# Pairing a minibinder with an exposed strand of hydroxymyristoyl-ACP dehydratase

An exposed β-strand offers backbone hydrogen bonds to a partner, but water already satisfies those groups, and a backbone alone confers little specificity. A binder must also suit the polar and hydrophobic side chains around it. That was the problem posed by this site on hydroxymyristoyl-ACP dehydratase from Aquimarina.

Target sequence: MTTLSILKELPYQKPFLFVDRIIHVNEQQITGTYTFLEDEYFYKGHQKKEPVTPGFILIECMSQIGLVSLGIYLFRNELRDEPLGVAITDTNIHFYTSVLPGEKVTVISDKEYFKFNILKCKMVMYDSKQNLIAKGTITAKLTP

Starting sequence of the 64-residue minibinder: HFKFTITMRLHYYNPKLWDYLGDLYFAYLIYKLLKKLGAKVKLEIKIKKKKKSVEIEIKITFEF

Modelled complex:
């Protein structure tokens, strides 16, 4: 399964798609990138203030790159009638720096647990200068 | 009969109010949406402020 085929299987579309590229993937790890657009809908509510990317959006970006894309890879040898189902059940994320409109992020995700269709990943998010933006874990139930 | 629980623990280091206020509002919007769809929903929010950090735990329990 190629990194491009993973992108094609993602069940997301704009304006709720936060994956530009999958750089690397194997059974244990995935790396991907996304660049937040200047005109993303969630910045419009901050017209009076300098807009920052909300934590929930960063978590969703980390989930799409680090968990859902890895889940597609892990189930690559199983036939499916529908897109891979994903239900996030637990997040534990530490936020260290803000992400501004126009900024590129890199997500590195390591598989911590995958049993009984439950996938838990340990993730880190870096900016283009390799500063730590966020890190932690996300857990989801997958439905192949 | 299945209760579904989403637990989010968010740790903000040296935050300003707006760094986490939007996330609290987002949790409330999720709660309202689930209720509008007919779910029985419980929203629990715990906020722990420390000298240089804020820890927020959001737990949404729902059942259709």
């Amino acid at each position: 399964m190629t990194t491009l085929s993973i992108l094609k299987e993602l069940p997301y579309q704009k304006p709720f798609l936060f994956v530009d590229r999958i750089i690397h993937v194997n059974e244990q790890q995935i790396t991907g990138t996304y660049t937040f657009l200047e005109d993303e809908y969630f910045y419009k509510g901050h017209q009076k203030k300098e807009p920052v990317t909300p934590g929930f959006i960063l978590i969703e970006c980390m989930s799409q790159i680090g968990l859902v894309s890895l889940g597609i890879y892990l189930f690559r040898n199983e036939l499916r009638d529908e897109p891979l189902g994903v239900a996030i059940t637990d997040t534990n994320i530490h936020f260290y720096t803000s992400v501004l409109p126009g900024e590129k992020v890199t997500v590195i995700s390591d598989k911590e647990y995958f049993k009984f269709n439950i996938l838990k990943c340990k993730m880190v998010m870096y900016d283009s200068k390799q500063n730590l933006i966020a890190k932690g874990t996300i857990t989801a139930k997958l439905t192949p | 009969h299945f209760k579904f629980t989403i637990t989010m623990r968010l740790h903000y280091y040296n935050p300003k109010l707006w760094d986490y206020l939007g996330d609290l509002y987002f949790a409330y919007l999720i709660y309202k949406l689930l209720k509008k769809l007919g779910a029985k929903v419980k929203l629990e929010i715990k906020i722990k402020k420390k000298k240089k950090s804020v820890e927020i735990e959001i737990k949404i329990t729902f059942e259709f």

Every structure and outcome here was a computational prediction, with nothing measured in a laboratory.

In the starting model, the binder's first strand paired with the target from Thr89 to Phe95, and its first helix lay against the target's Gly55 and Phe56. All substitutions were in the binder. Each mutant was made from, and compared with, the best design up to that point, called the parent sequence.

## His11Pro

The binder's His11 paired through its backbone with the target's Ile93 and Phe95, hydrogen-bonded to Asn92 and rested on His94. With His11Pro, the binder was predicted to underperform the parent sequence by a wide margin. No reliable bound structure emerged. Proline lacks an amide hydrogen and restricts the backbone, so it probably disrupted the strand pairing.

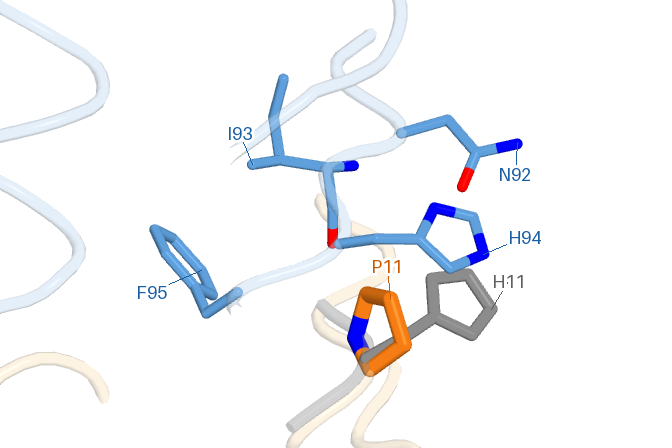
His11Pro overlaid on the earlier design's pose beside the target's Asn92, Ile93, His94 and Phe95, with the old side chain gray, the new one orange and target residues blue. Each close-up shows one of several predicted models, with close polar atoms joined by dashes; a bond that most other predictions lack is treated as absent in the text.

## Arg9His + His11Arg

The binder's Arg9 formed a salt bridge with the target's Asp90, lay against Asn92 and paired with the backbone of Thr91 and Ile93. His11 touched the target's Asn92 and His94. By the model's reckoning, Arg9His + His11Arg was a weaker binder than the parent sequence. Its placement was uncertain, and neither substitution could be blamed individually.

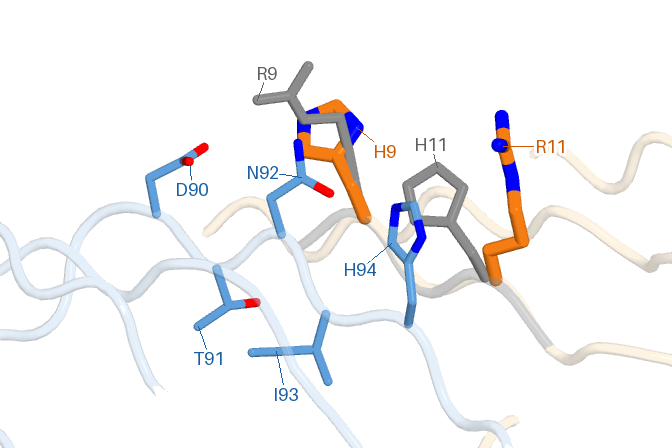
Arg9His + His11Arg beside the target's Asp90, Thr91, Asn92, Ile93 and His94.

## Arg9Ala + Phe26Ala

Arg9 reached the target's Asp90 and Asn92, while Phe26, on the binder's helix, packed against the target's Phe56. Where Arg9Ala + Phe26Ala was made, predicted affinity slipped. The model settled on no dependable arrangement, perhaps because both the strand and the helix had lost contact surface.

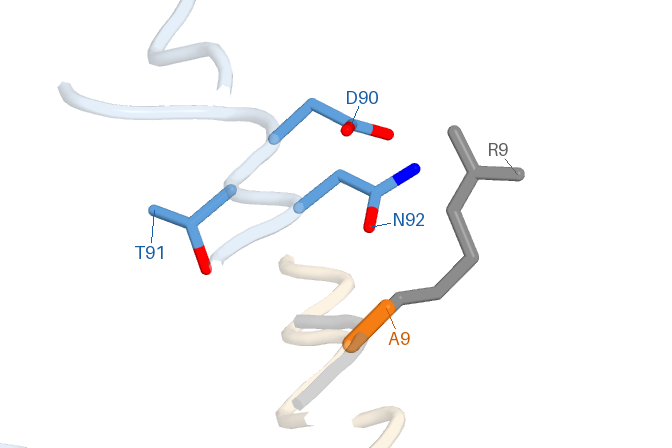
Arg9Ala beside the target's Asp90, Thr91 and Asn92.

## Tyr13Thr

At the end of the paired strand, the binder's Tyr13 lay against the target's His94 and Tyr96 and bonded to the backbone of Phe95. The computed verdict on Tyr13Thr was a loss. This mutant could not be positioned with confidence either. Threonine suits β-strands, so the likelier cause was the missing ring, which had covered two aromatic neighbors.

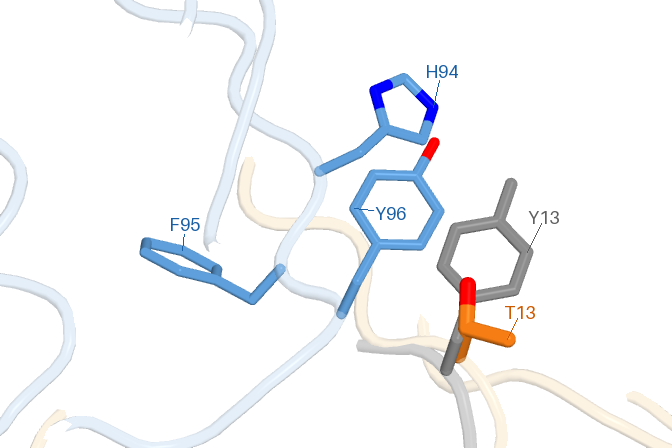
Tyr13Thr beside the target's His94, Phe95 and Tyr96.

## Arg9Leu

This substitution exchanged the binder's Arg9, the salt-bridge partner of the target's Asp90, for a hydrocarbon side chain. Arg9Leu gave a worse binder in the prediction. Leucine kept the backbone pairing and the contact with the target's Asn92 but lost the salt bridge. A nonpolar group may have been a poor match for this polar patch.

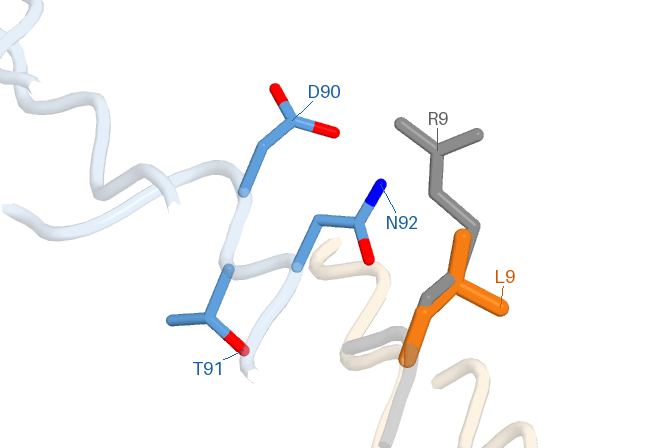
Arg9Leu beside the target's Asp90, Thr91 and Asn92.

## Arg9Asn

Here Arg9, which reached the target's Asp90 and Asn92, became a short, neutral amide. When Arg9Asn was introduced, the forecast for binding was improvement, and the mutant became the parent sequence.

Asn9 kept the same contacts as leucine, and the binder's Trp18 gained a hydrogen bond to the target's His46 involving backbone. The salt bridge was therefore dispensable. Local contacts did not explain the gain, though an amide may have suited the polar surroundings better than leucine while being less costly to immobilize than arginine.

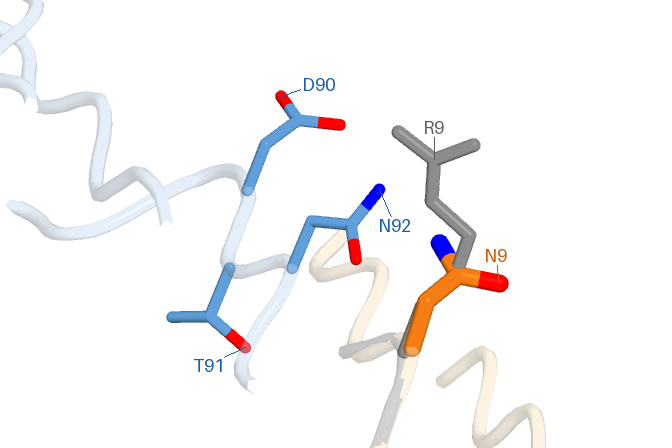
Arg9Asn beside the target's Asp90, Thr91 and Asn92.

## Phe26Ala

The binder's Phe26, which leaned on the target's Phe56, was now shortened on its own. With Phe26Ala, the binder was expected to underperform the parent sequence.

Alanine made no lasting contact, and Trp18 lost its bond to the target's His46. The binder's Leu10 and Asp19 picked up the target's Ile59 and Ser98, respectively, but this apparently did not make up for the lost aromatic packing.

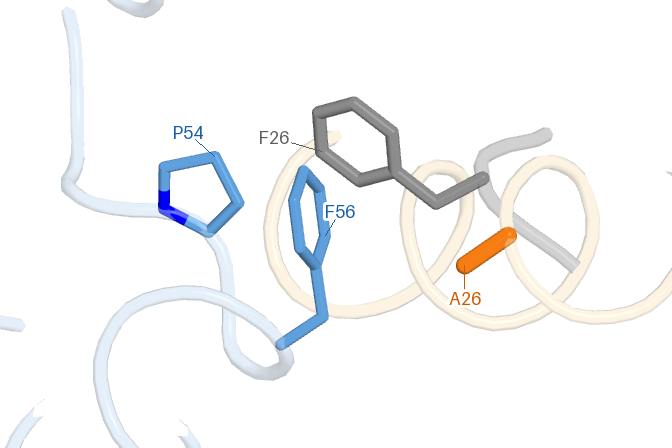
Phe26Ala beside the target's Pro54 and Phe56.

## Thr5Glu + Phe26Tyr

The binder's Thr5 only grazed the target's Thr89, and Phe26 rested on Phe56. The model judged Thr5Glu + Phe26Tyr a weaker binder than the parent sequence.

Both new residues kept those contacts, while Trp18 again lost its bond to the target's His46. A hydroxyl in a hydrophobic patch could have carried a cost, as could glutamate's lower preference for strands, but the two were not separated.

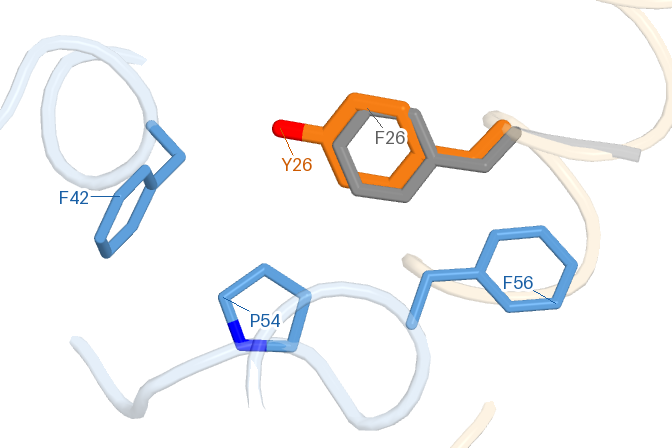
Phe26Tyr beside the target's Phe42, Pro54 and Phe56.

## Phe4Gln + His11Tyr

The binder's Phe4 had no persistent target contact, whereas His11 hydrogen-bonded to the target's Asn92 and packed against His94. With Phe4Gln + His11Tyr in place, predicted affinity climbed, and both substitutions were carried forward.

Gln4 formed no stable contact. Tyr11 kept the backbone pairing and the packing on His94 but gave up the bond to Asn92, which the binder's Asn9 now supplied. The binder's Met8 also settled against the target's Thr91, while Trp18's bond to His46 disappeared. The strand may have seated better, although this mutant alone could not apportion the credit.

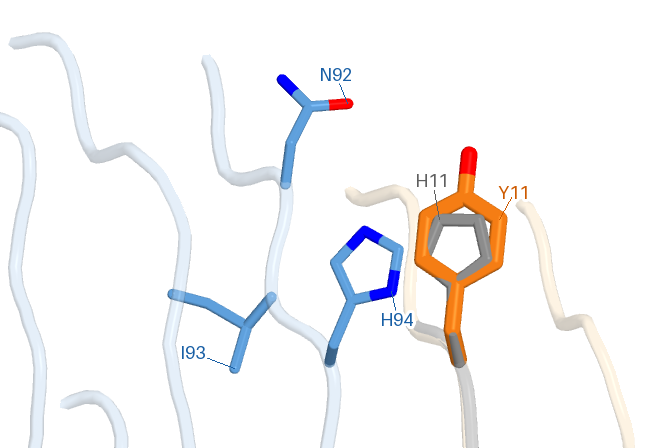
His11Tyr beside the target's Asn92, Ile93 and His94.

## Tyr11Phe + Ile30Ala

The binder's Tyr11 lay on the target's His94, and Ile30, on the helix, brushed Phe56. For Tyr11Phe + Ile30Ala, the modelled verdict was a loss.

Phe11 kept tyrosine's contacts, but Ala30 no longer reached the target. The binder's Asp23 lost its hydrogen bond to the backbone of the target's Gly55, which instead met Tyr12 and Asp19, and Leu10 touched the target's Ile59. This suggested a shifted helix, though the missing hydroxyl could also have mattered.

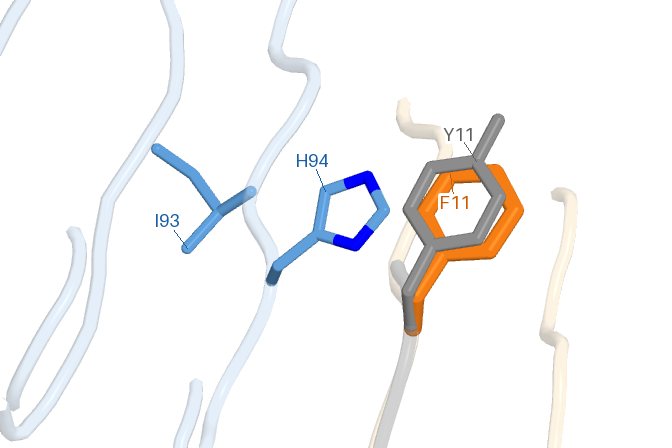
Tyr11Phe beside the target's Ile93 and His94.

## Asn9Arg + Tyr11Lys

The binder's Asn9 hydrogen-bonded to the target's Asn92, and Tyr11 covered His94. Asn9Arg + Tyr11Lys produced a far worse binder in the calculation.

Arg9 restored the salt bridge to the target's Asp90 but lost the bond to Asn92, and Lys11 still touched His94. The binder's Leu10 and Asp19 again reached the target's Ile59 and Ser98. Two flexible, like-charged neighbors probably made poor replacements for an amide and a ring, even with the backbone pairing intact.

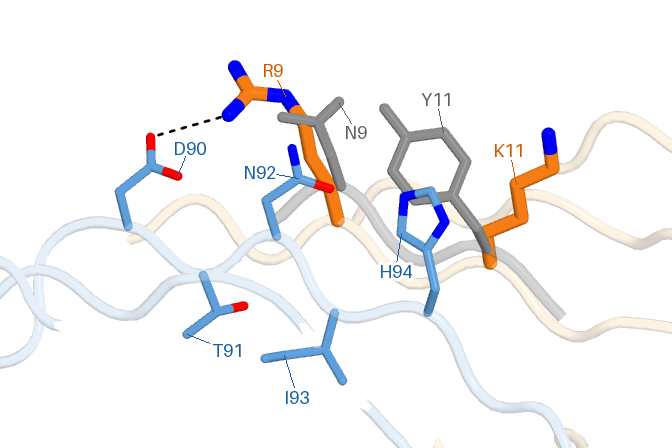
Asn9Arg + Tyr11Lys beside the target's Asp90, Thr91, Asn92, Ile93 and His94.

## Tyr11His

This substitution returned the binder's Tyr11, packed against the target's His94, to its original identity. Once Tyr11His was introduced, the prediction for binding was impairment.

His11 regained its hydrogen bond to the target's Asn92, but Asn9 lost its own, and Met8 left the target's Thr91. This reversal isolated position 11 and supported tyrosine's part in the earlier gain. Tyrosine may have helped by covering His94 while leaving Asn92 free for Asn9.

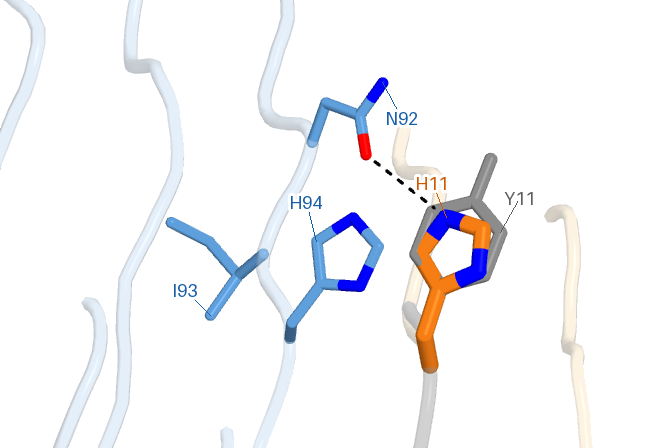
Tyr11His beside the target's Asn92, Ile93 and His94.

## Gly22Met + Ile30Phe

On the binder's helix, Gly22 made no sustained target contact, and Ile30 lay at the margin of the target's Phe56. With Gly22Met + Ile30Phe, the binder was predicted to outperform the parent sequence, which it replaced.

Met22 packed against the target's His46 and Pro54, and the binder's Phe26 now reached Pro54 too. Phe30 had no consistent target contact. Methionine plausibly filled an empty space and steadied the helix better than glycine, but an indirect contribution from Phe30 could not be excluded.

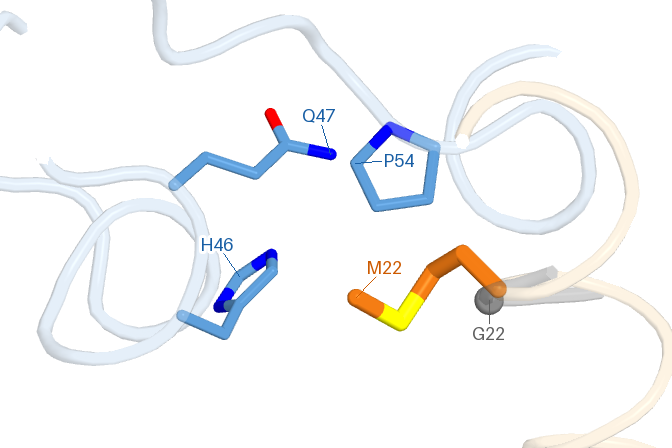
Gly22Met beside the target's His46, Gln47 and Pro54.

## Tyr13His + Trp18Gln

In this parent sequence, Tyr13 hydrogen-bonded to the target's His94 and packed against both it and Tyr96, while Trp18 touched the target's Gln47. By the model's estimate, Tyr13His + Trp18Gln was about as good a binder as the parent sequence, and it was not adopted.

His13 kept the hydrogen bond and the contact with Tyr96, though not the packing on His94. Gln18 lost touch with the target, and the binder's Lys16 lost a salt bridge to the target's Glu50. Those peripheral contacts seemed to matter little, and histidine's ring may have preserved what threonine could not.

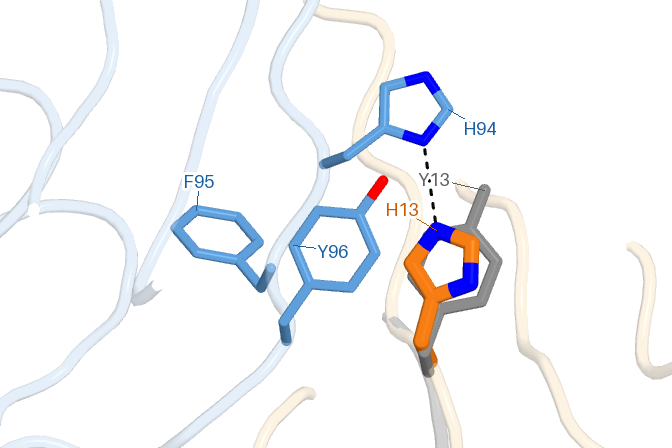
Tyr13His beside the target's His94, Phe95 and Tyr96.

## Tyr11Trp + Met22Lys

The binder's Tyr11 rested on the target's His94, and Met22 on His46 and Pro54. Where Tyr11Trp + Met22Lys was made, computed affinity fell sharply.

Lys22 kept methionine's contacts, added the target's Val52, and hydrogen-bonded to His46 and the Val52 backbone. Trp18 also reached His46. Trp11 stayed on His94, but the binder's Tyr13 lost its hold on that residue, and Asn9 lost its bond to the target's Asn92. The bulky indole may have crowded its neighbors, or partly burying lysine's charge may have cost more than the new bonds returned.

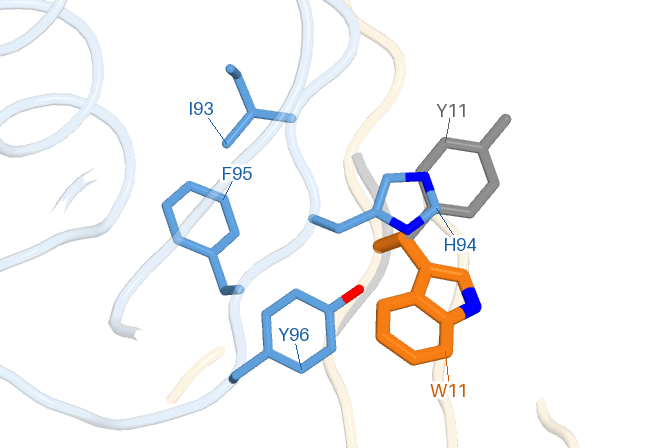
Tyr11Trp beside the target's Ile93, His94, Phe95 and Tyr96.

## Gln4Asn + Met22Tyr

The binder's Gln4 skimmed the target's Ala87, Ile88 and Thr89, while Met22 lay against His46 and Pro54. The predicted verdict on Gln4Asn + Met22Tyr was a large loss.

Asn4 made no regular contact, and Tyr22 kept Pro54 but lost His46. A rigid ring may have fitted this space less well than flexible methionine, although asparagine could also have weakened the binder's strand.

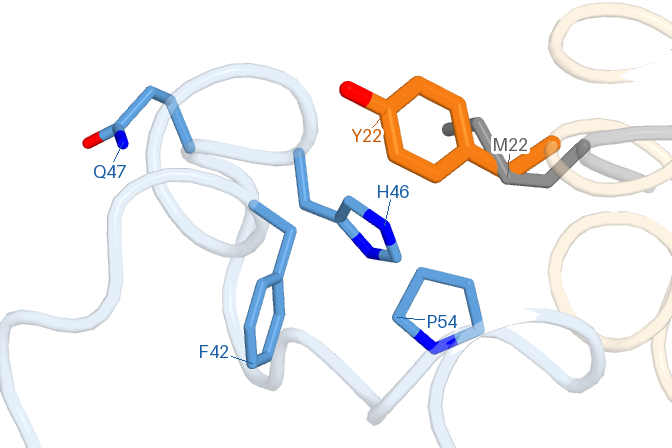
Met22Tyr beside the target's Phe42, His46, Gln47 and Pro54.

## The resulting design

The best design overall carried Phe4Gln + Arg9Asn + His11Tyr + Gly22Met + Ile30Phe. It was predicted to bind far better than the starting design, with a confidently modelled interface.

Final sequence: HFKQTITMNLYYYNPKLWDYLMDLYFAYLFYKLLKKLGAKVKLEIKIKKKKKSVEIEIKITFEF

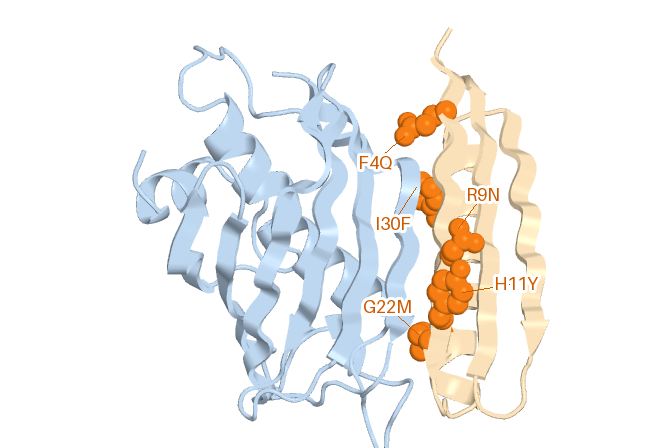
The whole final complex, with the target pale blue, the binder pale orange and side chains that differ from the start as orange spheres.

## What the predictions favored

The predictions favored an unbroken binder strand from Thr7 to Tyr13, paired with the target's Thr89, Thr91, Ile93 and Phe95. On one face, they preferred a small amide at binder position 9 beside the target's Asn92, tyrosine at 11 over His94, and a ring at 13 against Tyr96. On the other, the binder's Met8, Leu10 and Tyr12, which were never varied, covered the target's Phe56 and Phe95.

On the helix, the favored design had methionine at 22 against the target's His46 and Pro54, and phenylalanine at 26 against Pro54 and Phe56. The binder's Asp23, also never varied, bonded to the backbone of the target's Gly55 and Phe56.

The predictions disfavored proline or histidine at binder position 11, leucine at 9, threonine at 13 and alanine at 26. Lysine or tryptophan at 11 and lysine or tyrosine at 22 accompanied large predicted losses, though only in paired substitutions. Salt bridges to the target's Asp90 and Glu50 appeared optional, and additional contacts did not reliably improve predicted binding.